The target is a protein containing a centromere protein J C-terminal domain; the sequence shown may be only one domain of it.

Target sequence: MPWPTINVNVDPVALITLIQTLGATVNVDSSTTLPDGSVIDADRTLIKRPDGIIQYEDGRVEYPDGRIIWPDNTVEYPDGRIVWEDGTEQMPDGSIKHPDGLAYDAEGNLVSE

The starting design is an 81-residue minibinder with two helices: QSLKEKKSKLKTVLTTVKSLMNQVTSQFENFKKEFEETRKKAKGEGAEEEAKKVMKKAIRTYSRAWFFLKTIAEIAIALLA

Here is the predicted structure of the unmutated complex.
Amino acid sequence: MPWPTINVNVDPVALITLIQTLGATVNVDSSTTLPDGSVIDADRTLIKRPDGIIQYEDGRVEYPDGRIIWPDNTVEYPDGRIVWEDGTEQMPDGSIKHPDGLAYDAEGNLVSE
Amino acid sequence: QSLKEKKSKLKTVLTTVKSLMNQVTSQFENFKKEFEETRKKAKGEGAEEEAKKVMKKAIRTYSRAWFFLKTIAEIAIALLA
Repeated sequence: MPWPTINVNVDPVALITLIQTLGATVNVDSSTTLPDGSVIDADRTLIKRPDGIIQYEDGRVEYPDGRIIWPDNTVEYPDGRIVWEDGTEQMPDGSIKHPDGLAYDAEGNLVSE
Repeated sequence: QSLKEKKSKLKTVLTTVKSLMNQVTSQFENFKKEFEETRKKAKGEGAEEEAKKVMKKAIRTYSRAWFFLKTIAEIAIALLA
């Protein structure tokens, strides 16, 4: 079955003009360096800022301390702790604490209310 | 002088980004139309699985193009606004 494909062949002259007008540089590895020192990778999946923050195409933001913040405001900590926007927290050992006071240990047993 | 030059450059960059984003969006909309026509005709074992793969790849391609252009616009605003 001849399925269609998407082709992102935008106007190449406009793209080159855009890069030149902004003062960006296309590197040998096909990454793009912007005038503030930020670098967009060759596959266009992330931008690494000069302060060490990495912004991903899926909306995740990775900080130099190892935290990852998702578009829904879920925070992943480098030690494995996860905190959701509603206040639900999962500790590195797998234990869970809900904002209503319910807590479960790493084995899934209810331990508080 | 420098402020006038920055504002003119920003306007040019954002206008160009908008034009390129419209091109990317049009290409995705055209893809979706052709995809739906093909999906209506697709029969047989594995057709639904293949359709999912095709759409997933198209969404990824569209998403990366959009990310590139959006990021350029954001940096331009930060530097030139």

The site runs from the target's N-terminal loop (Trp3, Ile6, Val8), across a helix (Leu18, Thr21), to neighboring strands and loops (Leu34, Ile40, Ile47, Glu57). All structures are computed, and every statement about binding rests on a prediction for the interface, not a measurement. Each design mutates the current lead, the best binder so far, and is compared with it.

Problem: Binder Ala42 and Val54 rest against target Trp3, and Ala58 against target Ile6. What does Ala42Gln + Val54Glu + Ala58Arg do?

Solution: Predicted binding is much weaker, and the complex has no reliable structure. Larger polar or charged side chains probably fit poorly against these hydrophobic partners, though no single mutation can be blamed.

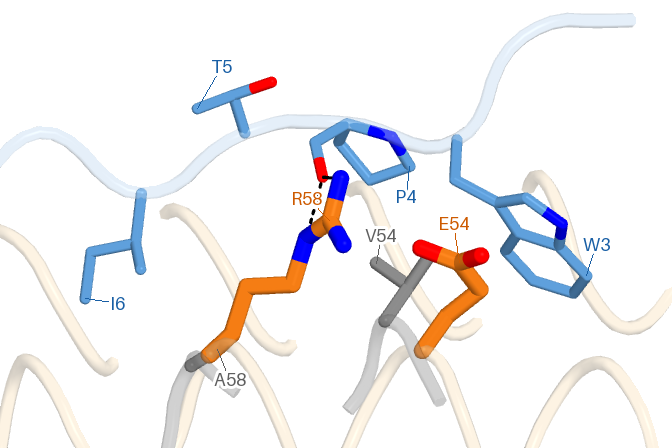
Ala58Arg and Val54Glu near target Trp3 and Ile6, with old side chains gray, new ones orange and target residues blue. Throughout, dashed lines are the polar contacts of just the one model drawn; only those that persist from model to model count as bonds in the text.

Problem: Glu34, in the binder's first helix, touches target Pro4. How does Glu34Phe fare?

Solution: It is predicted to destabilize the complex greatly. Phe34 still meets Pro4, but binder Leu20 loses target Ala14 and binder Ile75 loses target Asp36. The bulky ring may shift the binder, although the local contacts do not explain the loss.

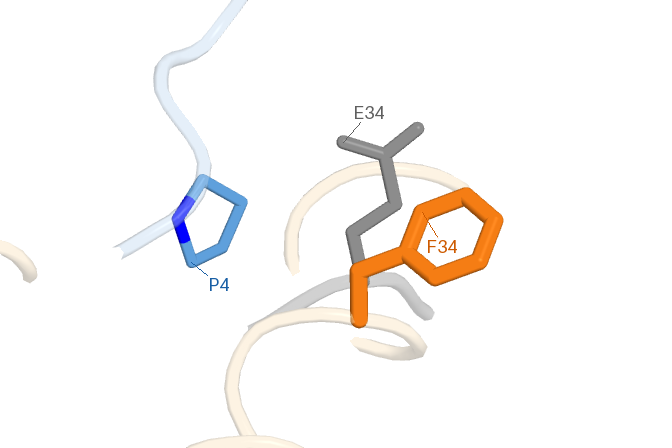
Glu34Phe beside target Pro4.

Problem: What if the same glutamate beside target Pro4 is changed by Glu34Gln?

Solution: Predicted binding is stronger, and this design becomes the current lead. Gln34 keeps the Pro4 contact. Binder Gln27 gains target Val10, while binder Gln23 loses its hydrogen bond to the target's Asp11 backbone. Removing a negative charge while keeping size and polarity may suit this acidic target.

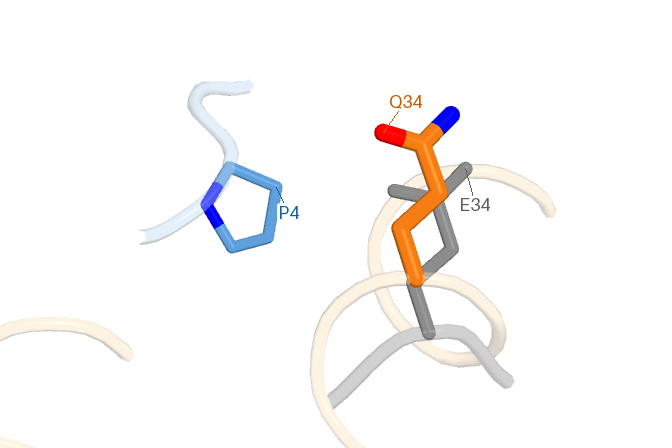
Glu34Gln beside target Pro4.

Problem: Binder Phe35 contacts target Trp3, Ala65 contacts target Val8, and Ile75 contacts target Leu34 and Asp36. What follows from Phe35Met + Ala65Val + Ile75Val?

Solution: Together they are predicted to weaken binding sharply. Each position keeps its partners, and Met35 adds target Pro4, so the contacts offer little explanation. Branched Val65 might crowd Val8, but that mutation is never tested alone.

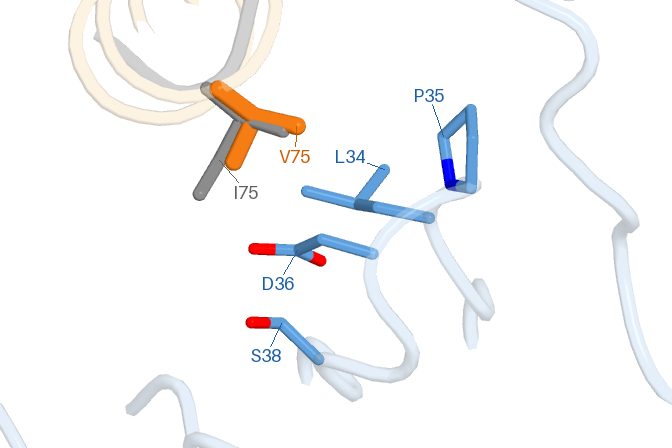
Ile75Val near target Leu34, Pro35 and Asp36.

Problem: Binder Gln27 touches target Asn7 and Val10, Thr71 touches target Ile40 and Ile47, and Leu79 touches target Pro35 and Asp36. What is the effect of Gln27Asn + Thr71Ser + Leu79His?

Solution: The set is predicted to stabilize the complex, and it joins Gln34 in the current lead. Asn27 hydrogen-bonds to the target's Asn7 backbone, Ser71 retains Ile40, and His79 retains Pro35. Binder Thr12, Val13 and Thr16 gain contacts along the target helix, while the salt bridge from binder Arg60 to target Glu57 disappears. Shorter side chains at 27 and 71 may let the helices settle better, but the credit belongs to the group.

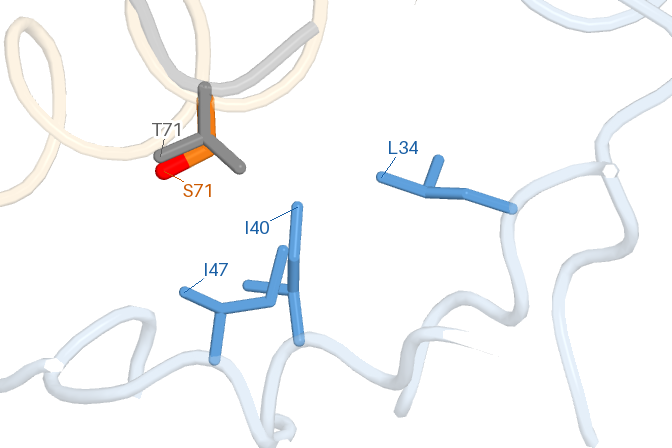
Thr71Ser near target Leu34, Ile40 and Ile47.

Problem: Binder Glu50 and Val54 both lie against target Trp3, while Ala78 has no consistent partner. How does Glu50Met + Val54Leu + Ala78Gln compare?

Solution: Predicted binding is about the same, so the current lead stays. Met50 and Leu54 keep Trp3, Leu54 also reaches target Ile6, and Gln78 hydrogen-bonds to target Arg49. These gains may be offset as binder Phe28 and Thr61 lose target Ile6 and Val8, respectively.

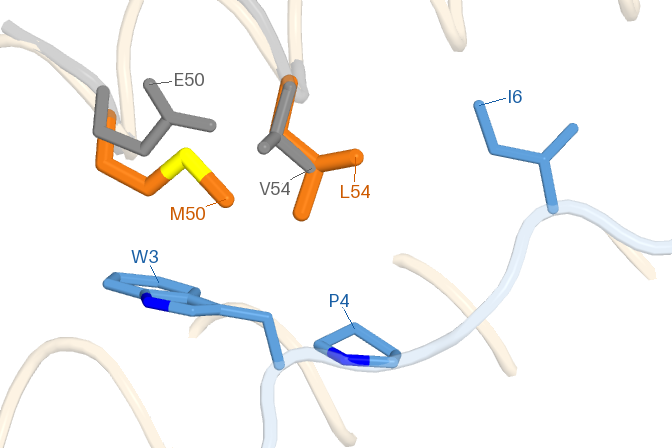
Val54Leu and Glu50Met near target Trp3, Pro4 and Ile6.

Problem: The ring of binder Phe35 sits against target Trp3. What happens with Phe35Val?

Solution: Predicted binding hardly changes, and the mutation is not kept. Val35 touches both Trp3 and Pro4 of the target. A smaller hydrophobic side chain seems sufficient here, perhaps because other binder residues also surround the tryptophan.

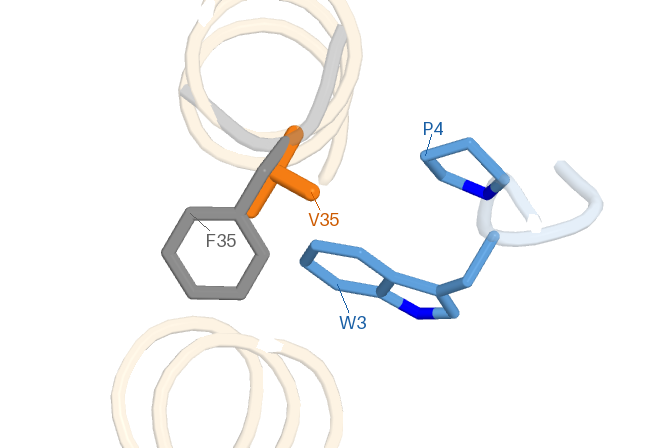
Phe35Val beside target Trp3 and Pro4.

Problem: Thr61, in the binder's second helix, contacts target Ile6 and Val8. What does Thr61Glu do?

Solution: It leaves predicted binding essentially unchanged and is set aside. Glu61 keeps Ile6 but loses Val8. Its methylene groups may supply enough packing while the charged tip points toward water.

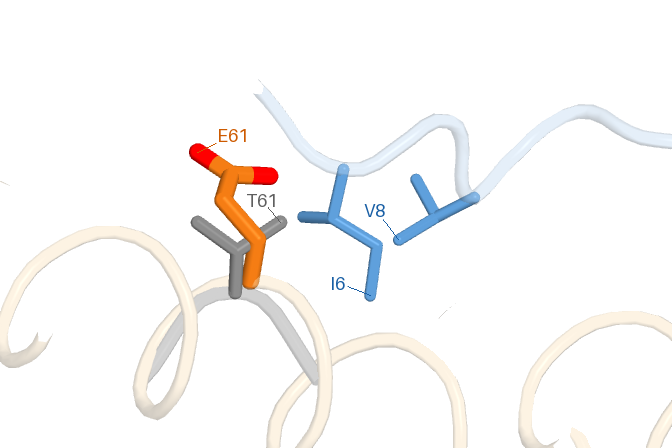
Thr61Glu near target Ile6 and Val8.

Problem: Binder Thr38 meets target Met1 and Trp3. How does Thr38Val fare?

Solution: The predicted stability of the complex is similar, so Thr38 remains. Val38 keeps both partners and adds target Pro2. Valine has nearly the shape of threonine, which suggests that the hydroxyl contributes little here.

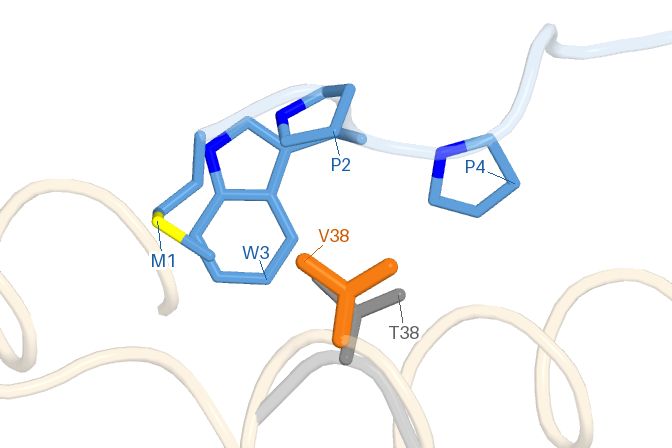
Thr38Val beside target Met1, Pro2 and Trp3.

Problem: Binder Phe67 lies among target Arg44, Thr45, Leu46, Ile47, Tyr56 and Glu57. What is the result of Phe67Ala?

Solution: This mutation is predicted to weaken binding severely, and no dependable docked structure emerges. A methyl group cannot cover the surface that the ring does, so Phe67 probably anchors the second helix on the target.

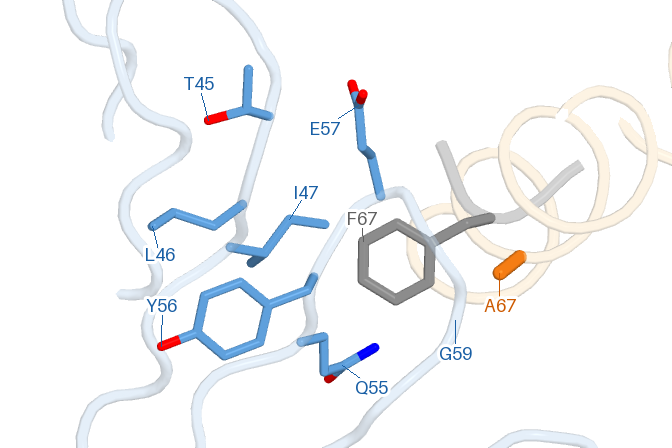
Phe67Ala near target Thr45, Ile47, Tyr56 and Glu57.

Problem: Binder Gln23 rests on target Val10. What comes of Gln23Asn?

Solution: Predicted binding holds steady, and the current lead is retained. Asn23 still touches Val10, so either length of amide side chain appears adequate.

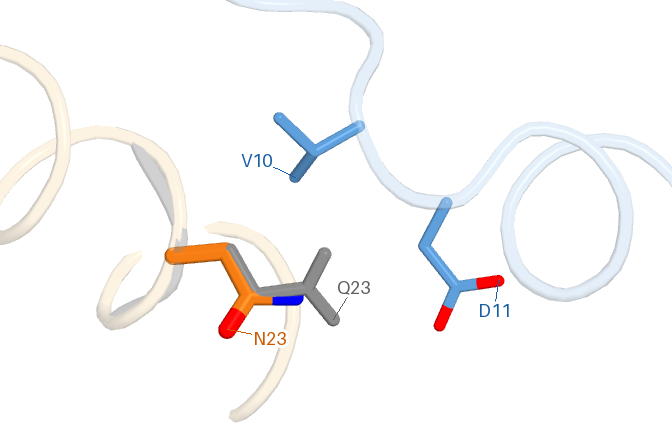
Gln23Asn near target Val10 and Asp11.

Problem: Binder Thr61 contacts target Ile6 and Val8, Lys70 has no lasting partner, and Ile75 contacts target Leu34, Asp36 and Ile47. What does Thr61Glu + Lys70Arg + Ile75Ser do?

Solution: There is no clear change in predicted binding, and none of these mutations is carried forward. Glu61 again keeps only Ile6, Arg70 just grazes target Glu57, and Ser75 touches target Leu22 and Leu34. Binder Ile72 also gains Leu22, so repacking may make up for the smaller residue at 75.

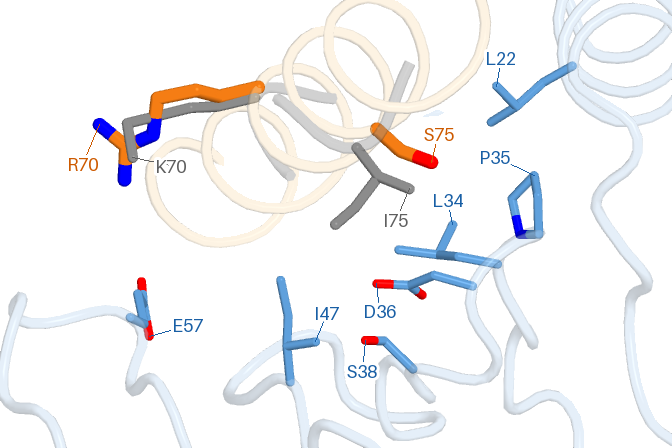
Ile75Ser and Lys70Arg near target Leu22, Leu34 and Glu57.

Problem: Binder Thr16 faces Ala14 and Leu18 on the target helix. What is the effect of Thr16Ile?

Solution: The complex is predicted to be about as stable as before, so Thr16 stays. Ile16 keeps both partners and adds target Thr17. The extra hydrophobic surface may be too exposed to contribute much.

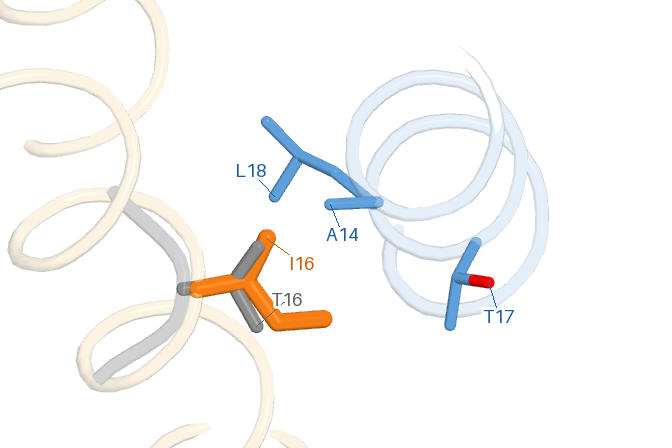
Thr16Ile against target Ala14, Thr17 and Leu18.

Problem: Binder Val17 touches target Leu18, Asn27 hydrogen-bonds to the target's Asn7 backbone, and His79 touches target Pro35. How does Val17Ala + Asn27Gln + His79Gln compare?

Solution: Predicted binding is far weaker. Ala17 still meets Leu18, and Gln79 touches target Pro35 and Asp36. Gln27 bonds to the target's Asn9 backbone instead, while binder Thr61, Tyr62 and Ser71 lose hydrophobic contacts. Thinner packing on Leu18 or the longer amide at 27 could be responsible, but this design cannot separate the mutations.

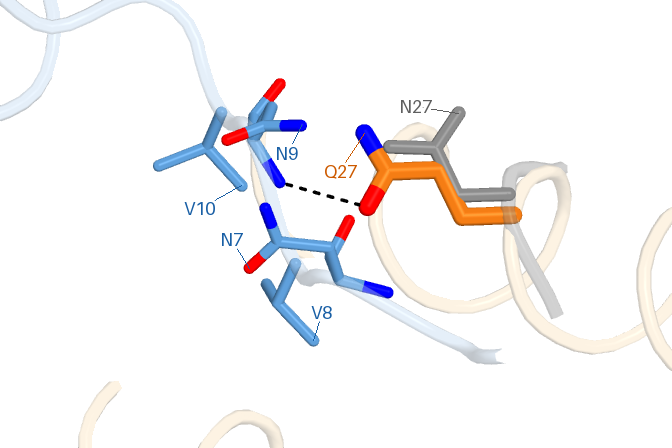
Asn27Gln along target Asn7, Val8, Asn9 and Val10.

Problem: Binder Thr12 sits against target Thr21. What happens with Thr12Arg?

Solution: Predicted binding is comparable, and the mutation is not adopted. Arg12 only brushes Thr21, while binder Lys9 gains a hydrogen bond to that residue's backbone. This edge position probably lets a long side chain extend into solvent.

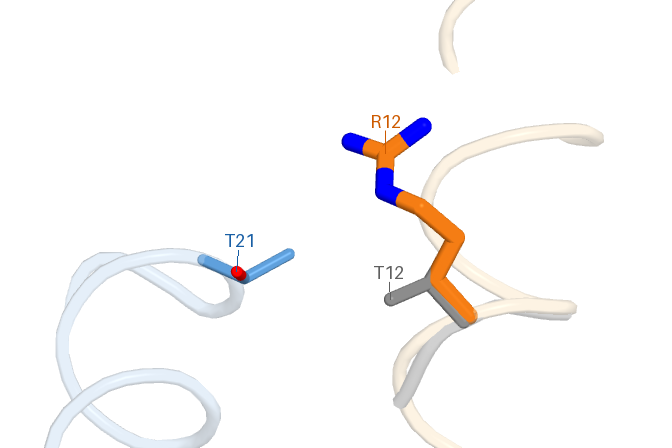
Thr12Arg beside target Thr21.

Problem: Binder Arg64 lies along target Arg44 and Thr45. What does Arg64Asn do?

Solution: It makes little difference to predicted binding, so Arg64 is kept. Asn64 retains Arg44 and hydrogen-bonds to the target's Asp43 backbone, while binder Ser63 loses its hydrogen bond to target Glu57. The positive charge seems dispensable when another polar group replaces it.

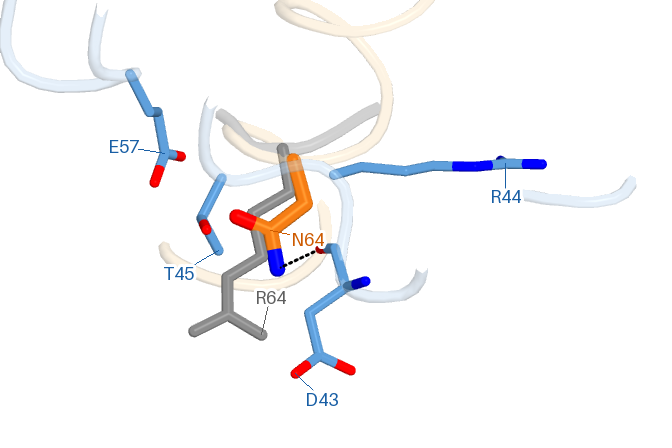
Arg64Asn near target Asp43, Arg44 and Thr45.

Problem: How does Arg64Phe, replacing the same arginine beside target Arg44 and Thr45, fare?

Solution: It is predicted to destabilize the complex markedly, leaving no trustworthy binding arrangement. Arginine and asparagine both suit this polar loop, whereas a rigid ring with no hydrogen-bonding groups probably does not.

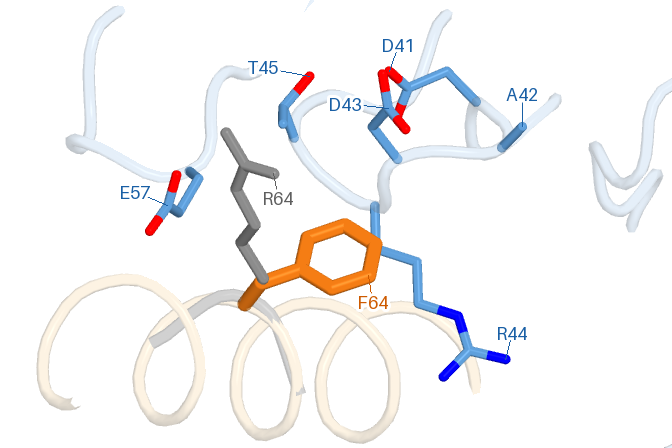
Arg64Phe, laid onto the earlier design's pose, near target Asp43, Arg44, Thr45 and Glu57.

The best design overall carries Glu34Gln + Gln27Asn + Thr71Ser + Leu79His. Its predicted binding is much stronger than that of the starting design, and its interface is modelled with confidence.

Final sequence: QSLKEKKSKLKTVLTTVKSLMNQVTSNFENFKKQFEETRKKAKGEGAEEEAKKVMKKAIRTYSRAWFFLKSIAEIAIAHLA

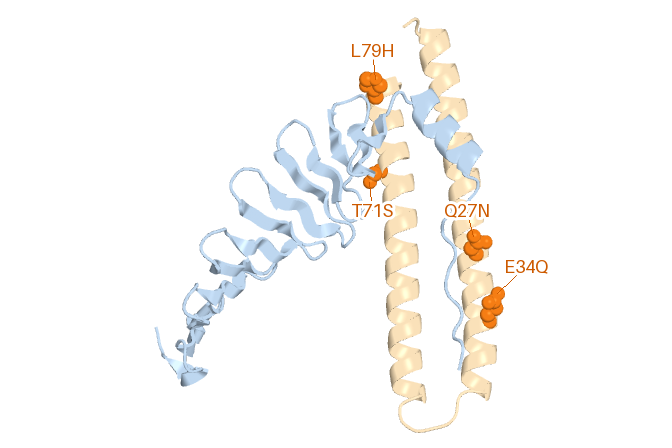
The final complex, with the target pale blue, the binder pale orange and side chains that differ from the start as orange spheres.

The predictions favor a binder that keeps a large aromatic anchor, Phe67, against target Ile47, Tyr56 and their neighbors. Beside it, binder position 64 does well with a polar side chain. Hydrophobic packing supports the rest of the modelled interface: binder Phe28 and Phe31 on target Ile6, residues 35, 42 and 54 around target Trp3, and Val13, Val17 and Ile72 on target Leu18. Neutral, polar glutamine is preferred at binder position 34, and Asn27, Ser71 and His79 are favored as a set.

Binder positions 12, 16, 23, 35, 38 and 61 each tolerate the substitution tried, so added contacts alone do not promise stronger predicted binding. The predictions argue against phenylalanine at 34 or 64, alanine at 67, and introducing several large polar or charged residues together around target Trp3 and Ile6. They also disfavor Phe35Met + Ala65Val + Ile75Val and Val17Ala + Asn27Gln + His79Gln, without identifying a culprit in either.